# A nanobody against a STAS/SEC14 domain-containing protein

A tyrosine on a helix, offering both an aromatic face and a polar tip, marks the binding site on this STAS/SEC14 domain-containing protein from Anaerolineae. The structures described here are computed, not measured, as is every verdict on whether a swap strengthens, weakens or maintains binding.

Target sequence: MSHTVIYNSELHIVESKLQGDMTLGEVEEIITKIAEIAKEKDCRFIFTDFRKVSRKLSVLQIYELPDRIKNIFTSFGLTVWFYKRANVAAKDFDDYVFHENVMVNRGHNEKVFTNIDQAVKWLIGK

Starting nanobody: EVQLVESGGGLVQPGGSLRLSCAASGSVTNVLATAWYRQAPGKGRELVAGIDSDGTTNYADSVKGRFTISRDNAKNTLYLQMNSLRPEDTAVYYCAFLIQPPGVRRPRLYWGQGTLVTVSS

Predicted structure:
Amino acid sequence: MSHTVIYNSELHIVESKLQGDMTLGEVEEIITKIAEIAKEKDCRFIFTDFRKVSRKLSVLQIYELPDRIKNIFTSFGLTVWFYKRANVAAKDFDDYVFHENVMVNRGHNEKVFTNIDQAVKWLIGK
Amino acid sequence: EVQLVESGGGLVQPGGSLRLSCAASGSVTNVLATAWYRQAPGKGRELVAGIDSDGTTNYADSVKGRFTISRDNAKNTLYLQMNSLRPEDTAVYYCAFLIQPPGVRRPRLYWGQGTLVTVSS
Repeated sequence: MSHTVIYNSELHIVESKLQGDMTLGEVEEIITKIAEIAKEKDCRFIFTDFRKVSRKLSVLQIYELPDRIKNIFTSFGLTVWFYKRANVAAKDFDDYVFHENVMVNRGHNEKVFTNIDQAVKWLIGK
Repeated sequence: EVQLVESGGGLVQPGGSLRLSCAASGSVTNVLATAWYRQAPGKGRELVAGIDSDGTTNYADSVKGRFTISRDNAKNTLYLQMNSLRPEDTAVYYCAFLIQPPGVRRPRLYWGQGTLVTVSS
């Protein structure tokens, strides 16, 4: 169970990587670090690599996640829909399609990819 | 329309057991997940145990090994077997069904009215 959250100054993005078994507490910790760095660096682009996650959150944990993410961003004075979030998942990512749908239905600007180059291009390219 | 009715709550001594039931009625189609939540006085509502549509179960750390969630799909009934009960398990327990009928864009989370569990000497 591990994660990293850094600011990539070359691309002007907040980068995170997750590996191992996901827990709701760790996910909320990661989102908190992302929001803090995004505010500090005035950065609206967020990239997360999920490819090494072994165990995902339950359906209901994912269903509740958009509101939890919104509340965390709000606690930093941030409006979550102004932040663009690209997620990269392993190719067997059916649960991440549900994750994307749940986020988008709640107004989040998030998209899931299985290719890093496509994710970065969507996030910051033209 | 979907209605959920919990039963089985009550007063029990520490170390005791209770079995909660949640009967769903109405047009119960395409259930994505079912779960039990609880809310202790002065606290937020927390997820206790869930079953995803593929049968995968999950539990809060505080109840693992003591509580067992199960579902009878033919009867649209969700159960929670609670063993080795502790005073900190005292709460109103709510069942929830996450339902997304075909062609509906947004899944809906339906709630019961709750059943009180009190664990006290």

Residues are numbered sequentially along each chain, without an antibody numbering scheme. The tyrosine is target Y63, which shares the site with loop residue S58 and helical residues including V59, L60, E64, F98 and N105. Each design is built from and compared with the current lead, initially the starting nanobody.

Design 1. With D52M, L98K, R106M and P107V together, the modelled interface deteriorates sharply. In the lead, binder D52 in CDR2 hydrogen-bonds to the backbone of target V59, while CDR3 residues L98 and P107 rest against target Y63. The variant has no reliable pose. Putting lysine on a hydrophobic patch may outweigh removing binder R106 from beside a like charge, but the effects cannot be separated.

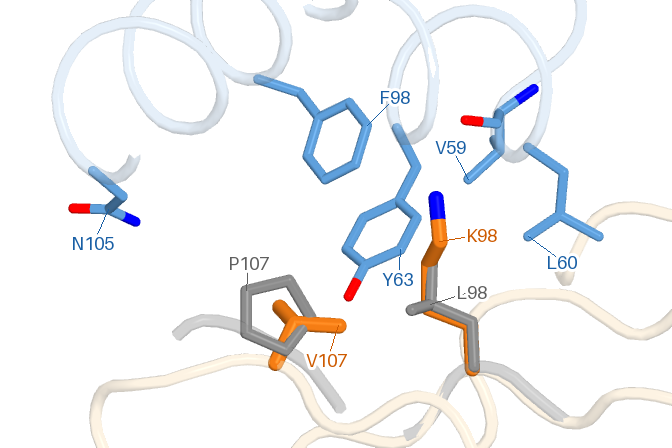
L98K and P107V overlaid on the earlier pose near target L60 and Y63, with old side chains gray, new ones orange and target residues blue. These views use one predicted model apiece and draw its polar contacts as dashes; a bond that most other predictions lack is treated as absent in the text.

Design 2. The set A33Y, T34R, P107R and L109Y scores far below the lead. Binder A33 in CDR1 had nestled against target V59 and L60, T34 had grazed L60, and P107 and L109 had contacted Y63. Every replacement is larger, so crowding could explain why no convincing complex emerges.

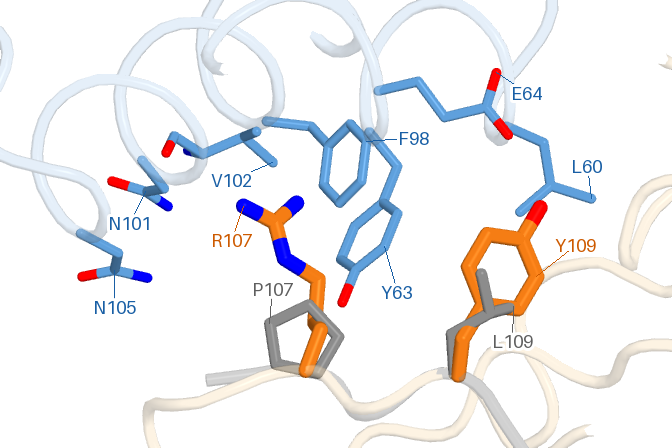
P107R and L109Y overlaid on the earlier pose, with target Y63, E64 and N105.

Design 3. P107Q scores above the lead. Proline contacted only target Y63. Glutamine keeps that contact, reaches target F98 and hydrogen-bonds to target N105. Its methylenes can lie against aromatic rings while its amide finds a polar partner, which probably suits this mixed surface. This design becomes the current lead.

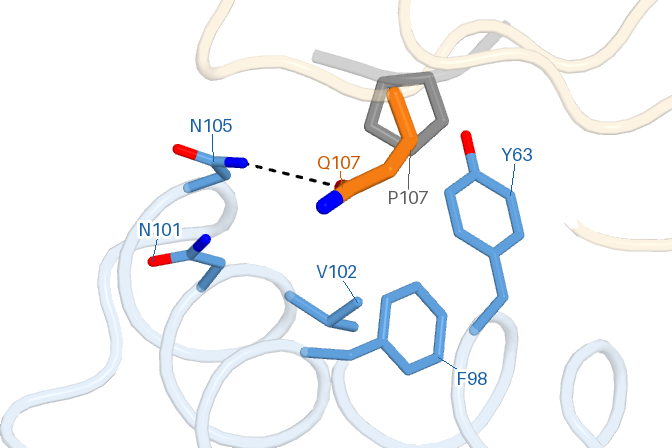
P107Q with target Y63, F98 and N105.

Design 4. L32T underperforms badly in silico. The CDR1 leucine lay against target F98, whereas the threonine variant cannot be placed with confidence. A shorter, more polar side chain probably fails to cover the ring.

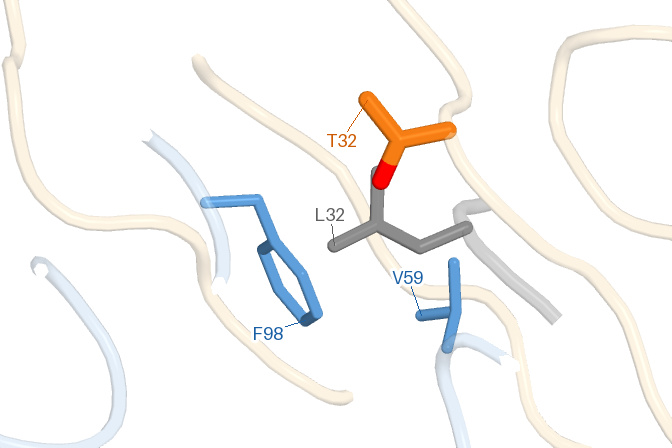
L32T with target V59 and F98.

Design 5. T34S is predicted to be severely damaging, leaving no dependable pose. Binder T34 only brushes target L60, so the contacts do not explain the loss. The missing methyl group might support the nanobody's own structure.

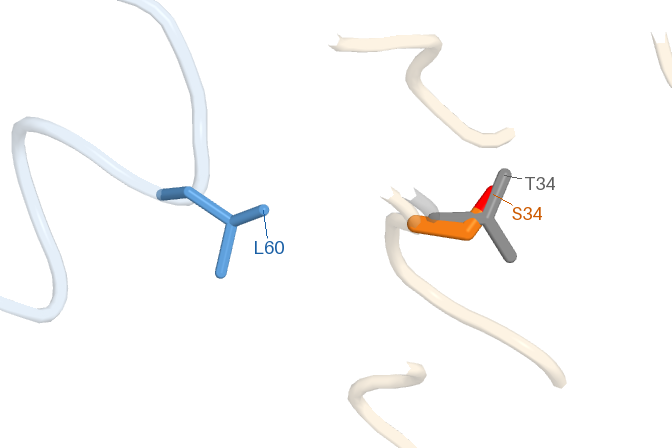
T34S overlaid on the earlier pose beside target L60.

Design 6. Combining L32W, A33S, R106Y and L109V gives a design that scores well below the lead. The swaps alter hydrophobic contacts with target F98, V59, L60 and Y63, and replace binder R106, which in the current lead hydrogen-bonds to the backbone of target N105. No trustworthy pose results, and no single swap can be blamed.

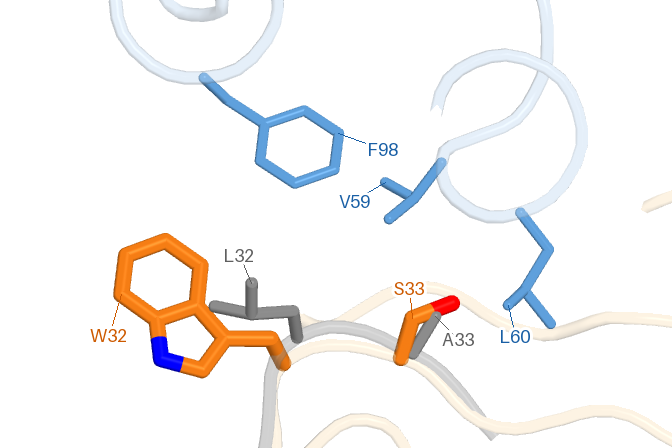
A33S and L32W overlaid on the earlier pose, with target V59, L60 and F98.

Design 7. G50E improves the modelled interface. Glycine at this CDR2 position made no lasting contact. Glutamate hydrogen-bonds to target S58 and the backbone of V59 and L60, and also lies against L60. A helix begins here, and its first backbone NH groups lack partners within the helix, so the carboxylate probably acts as a cap. The lead now carries E50 as well as Q107.

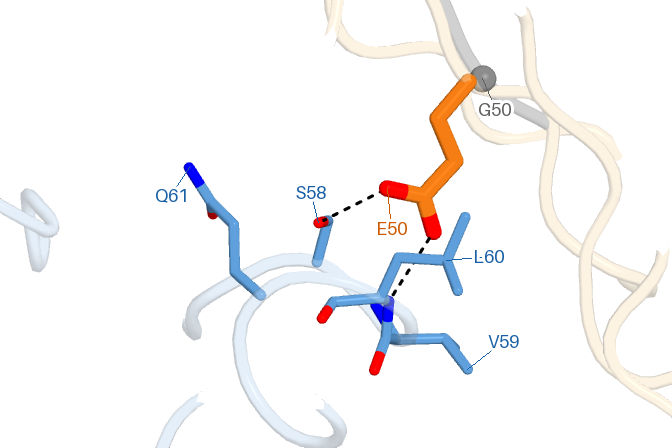
G50E with target S58, V59, L60 and Q61.

Design 8. L98N causes a steep predicted decline. Binder L98 in CDR3 spanned target L60 and Y63, but with asparagine the complex becomes uncertain. An amide of similar size is likely a poor substitute for hydrocarbon on this nonpolar surface.

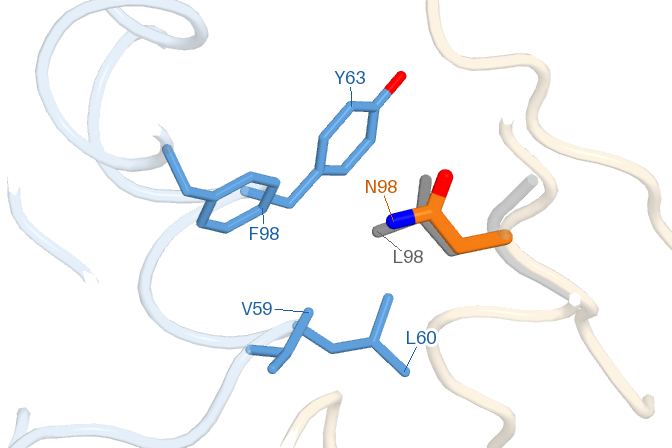
L98N overlaid on the earlier pose, with target L60, Y63 and F98.

Design 9. L109F falls far short of the lead in silico. Leucine contacted target Y63, whereas phenylalanine contacts target L60 instead. Binder Q107 also loses its packing on Y63 and a hydrogen bond it makes in the lead to target N101. The larger ring appears to disturb how CDR3 sits, so hydrophobicity alone seems insufficient.

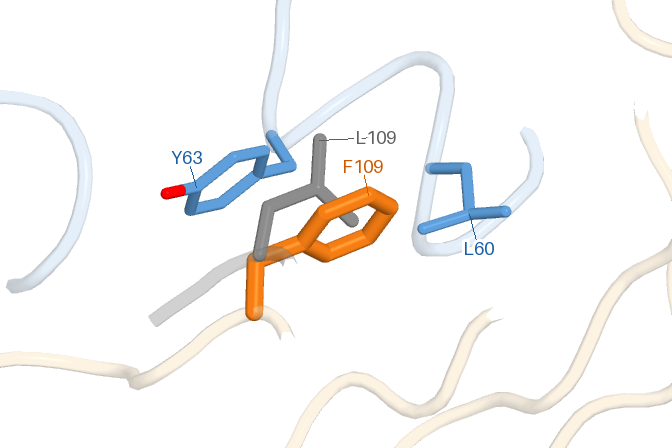
L109F with target L60 and Y63.

Design 10. After E50V, the modelled interface deteriorates greatly, and no credible pose remains. Valine's side chain cannot reproduce glutamate's hydrogen bonds to target S58, V59 and L60. Together with design 7, this suggests that the position rewards reach and hydrogen-bond acceptors more than hydrophobic filling.

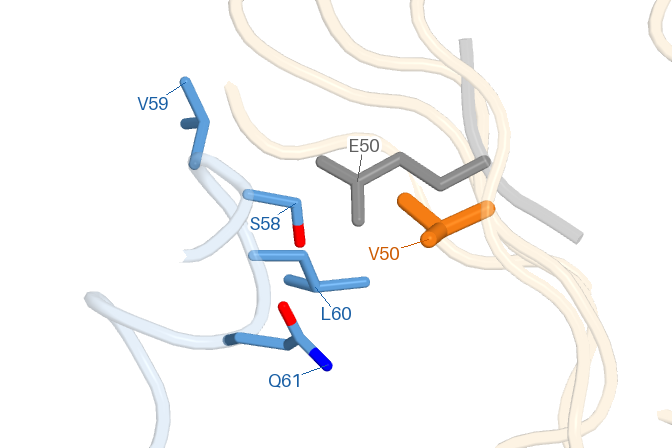
E50V with target S58, V59, L60 and Q61.

Design 11. The swaps L32R, D52F, R106I and L109I are jointly predicted to be very damaging. The original residues contacted target F98, V59, N105 and Y63, respectively, and the variant finds no well-defined pose. A new charge beside F98 and a bulky ring beside V59 are plausible but unproven causes.

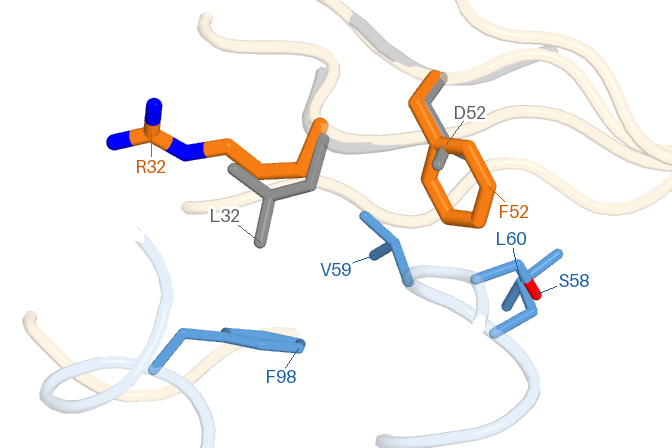
D52F and L32R overlaid on the earlier pose, with target S58, V59 and F98.

Design 12. A variant bearing A33M, N58E, L98W and L109K underperforms by a wide margin in silico. Binder N58 had touched target S58, while the others covered the patch formed by target V59, L60 and Y63. Extra bulk and charge on that patch may account for the lack of a reliable pose.

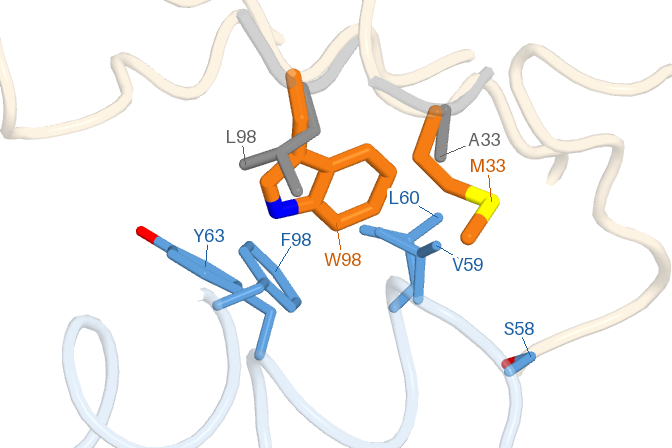
L98W and A33M overlaid on the earlier pose, with target V59, L60 and Y63.

Design 13. E50F, D52M, Q100S and Q107W together score far below the lead, with no convincing placement. The set removes the helix cap and the amide that bonded to target N101 and N105. Those losses probably matter more than changing binder D52 beside target V59, or binder Q100, which scarcely reached N101.

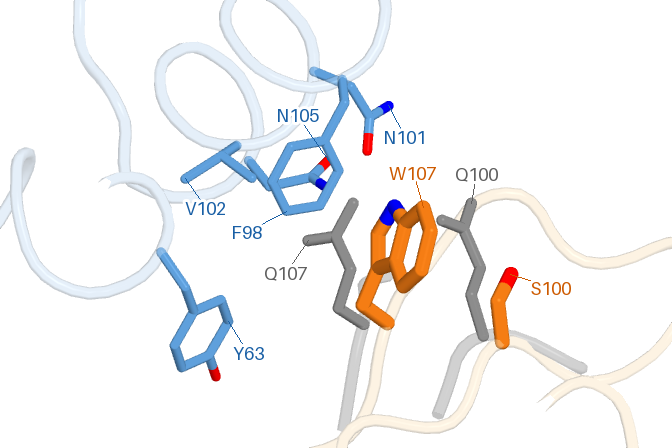
Q107W and Q100S overlaid on the earlier pose, with target Y63, N101 and N105.

Design 14. N58D is predicted to be tolerated, scoring about level with the lead. Aspartate rests against target S58 just as asparagine did, suggesting that this CDR2 contact accepts either of these similarly shaped side chains. The lead keeps N58.

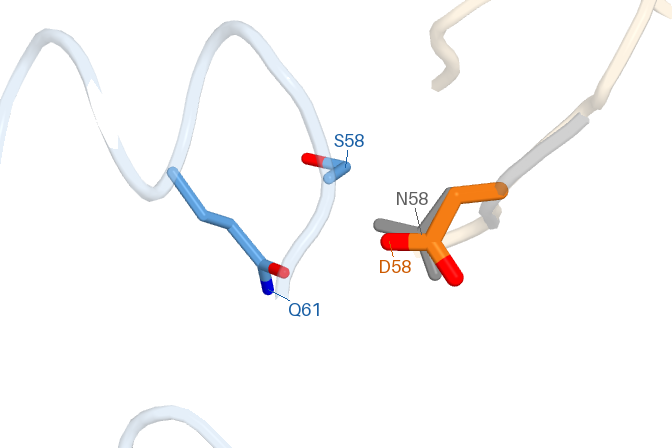
N58D with target S58 and Q61.

Design 15. The combination A35G, D52E, V104T and R105K outperforms the lead in silico. Binder D52 had only packed against target V59, while the longer E52 also hydrogen-bonds to its backbone, perhaps reinforcing the cap. Binder G35, like alanine, just grazes target L60, and T104, like valine, makes no persistent contact. Binder K105 retains arginine's backbone hydrogen bond to target N105. Elsewhere, framework Y37 gains packing against target E64, and Q107 loses its bond to target N101. No swap can be credited alone, and all four pass into the current lead.

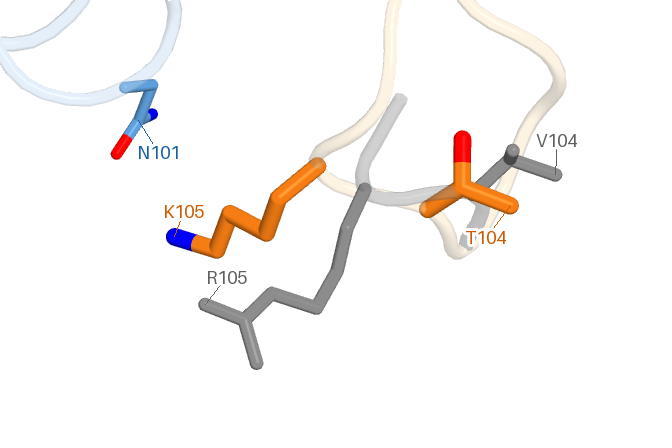
R105K and V104T with target N101.

Design 16. G35H is predicted to be highly damaging, and the pose becomes unreliable. Glycine at this CDR1 position makes only marginal contact with target L60. Since both alanine and glycine are accommodated, there is probably too little room for a histidine ring.

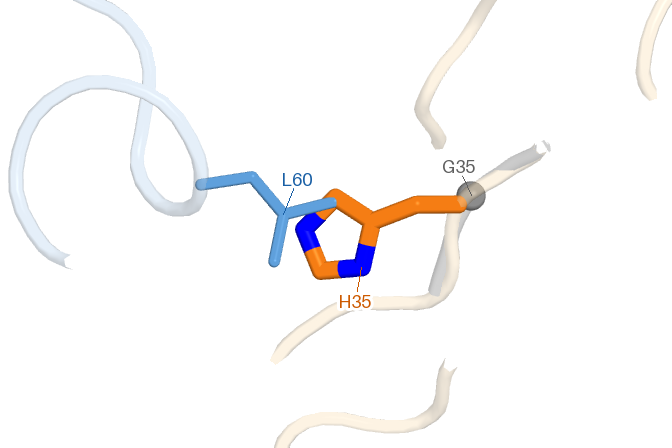
G35H overlaid on the earlier pose beside target L60.

Design 15 is therefore the best overall. It differs from the start by A35G, G50E, D52E, V104T, R105K and P107Q, scores far above it, and has a confidently predicted interface.

Final nanobody: EVQLVESGGGLVQPGGSLRLSCAASGSVTNVLATGWYRQAPGKGRELVAEIESDGTTNYADSVKGRFTISRDNAKNTLYLQMNSLRPEDTAVYYCAFLIQPPGTKRQRLYWGQGTLVTVSS

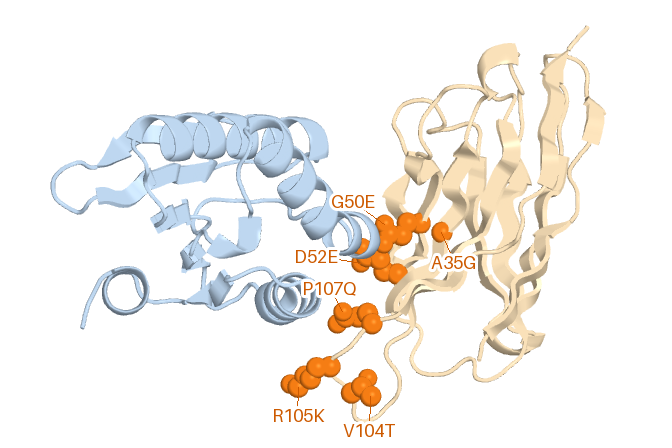
The final complex, with the target pale blue, the binder pale orange and side chains that differ from the start as orange spheres.

For this target, the predictions favor a close hydrophobic fit bordered by hydrogen bonds. Binder L32, A33, L47, L98 and L109 cover target V59, L60, Y63 and F98, with leucine preferred over the single swaps tested at 32, 98 and 109. The helix start at target S58 to L60 favors glutamate at binder position 50. Glutamate also fits at 52, although its benefit is not isolated, and either asparagine or aspartate serves at 58. Glutamine at binder position 107 links the target's aromatic rings to its N105, which also bonds with binder K105 and R106, while binder Y37 bonds to target E64.

The predictions argue against polar replacements for the leucines at binder positions 32 and 98, bulky rings at 35 and 109, and loss of the carboxylate at 50. They also favor keeping T34, even though it makes little contact with the target.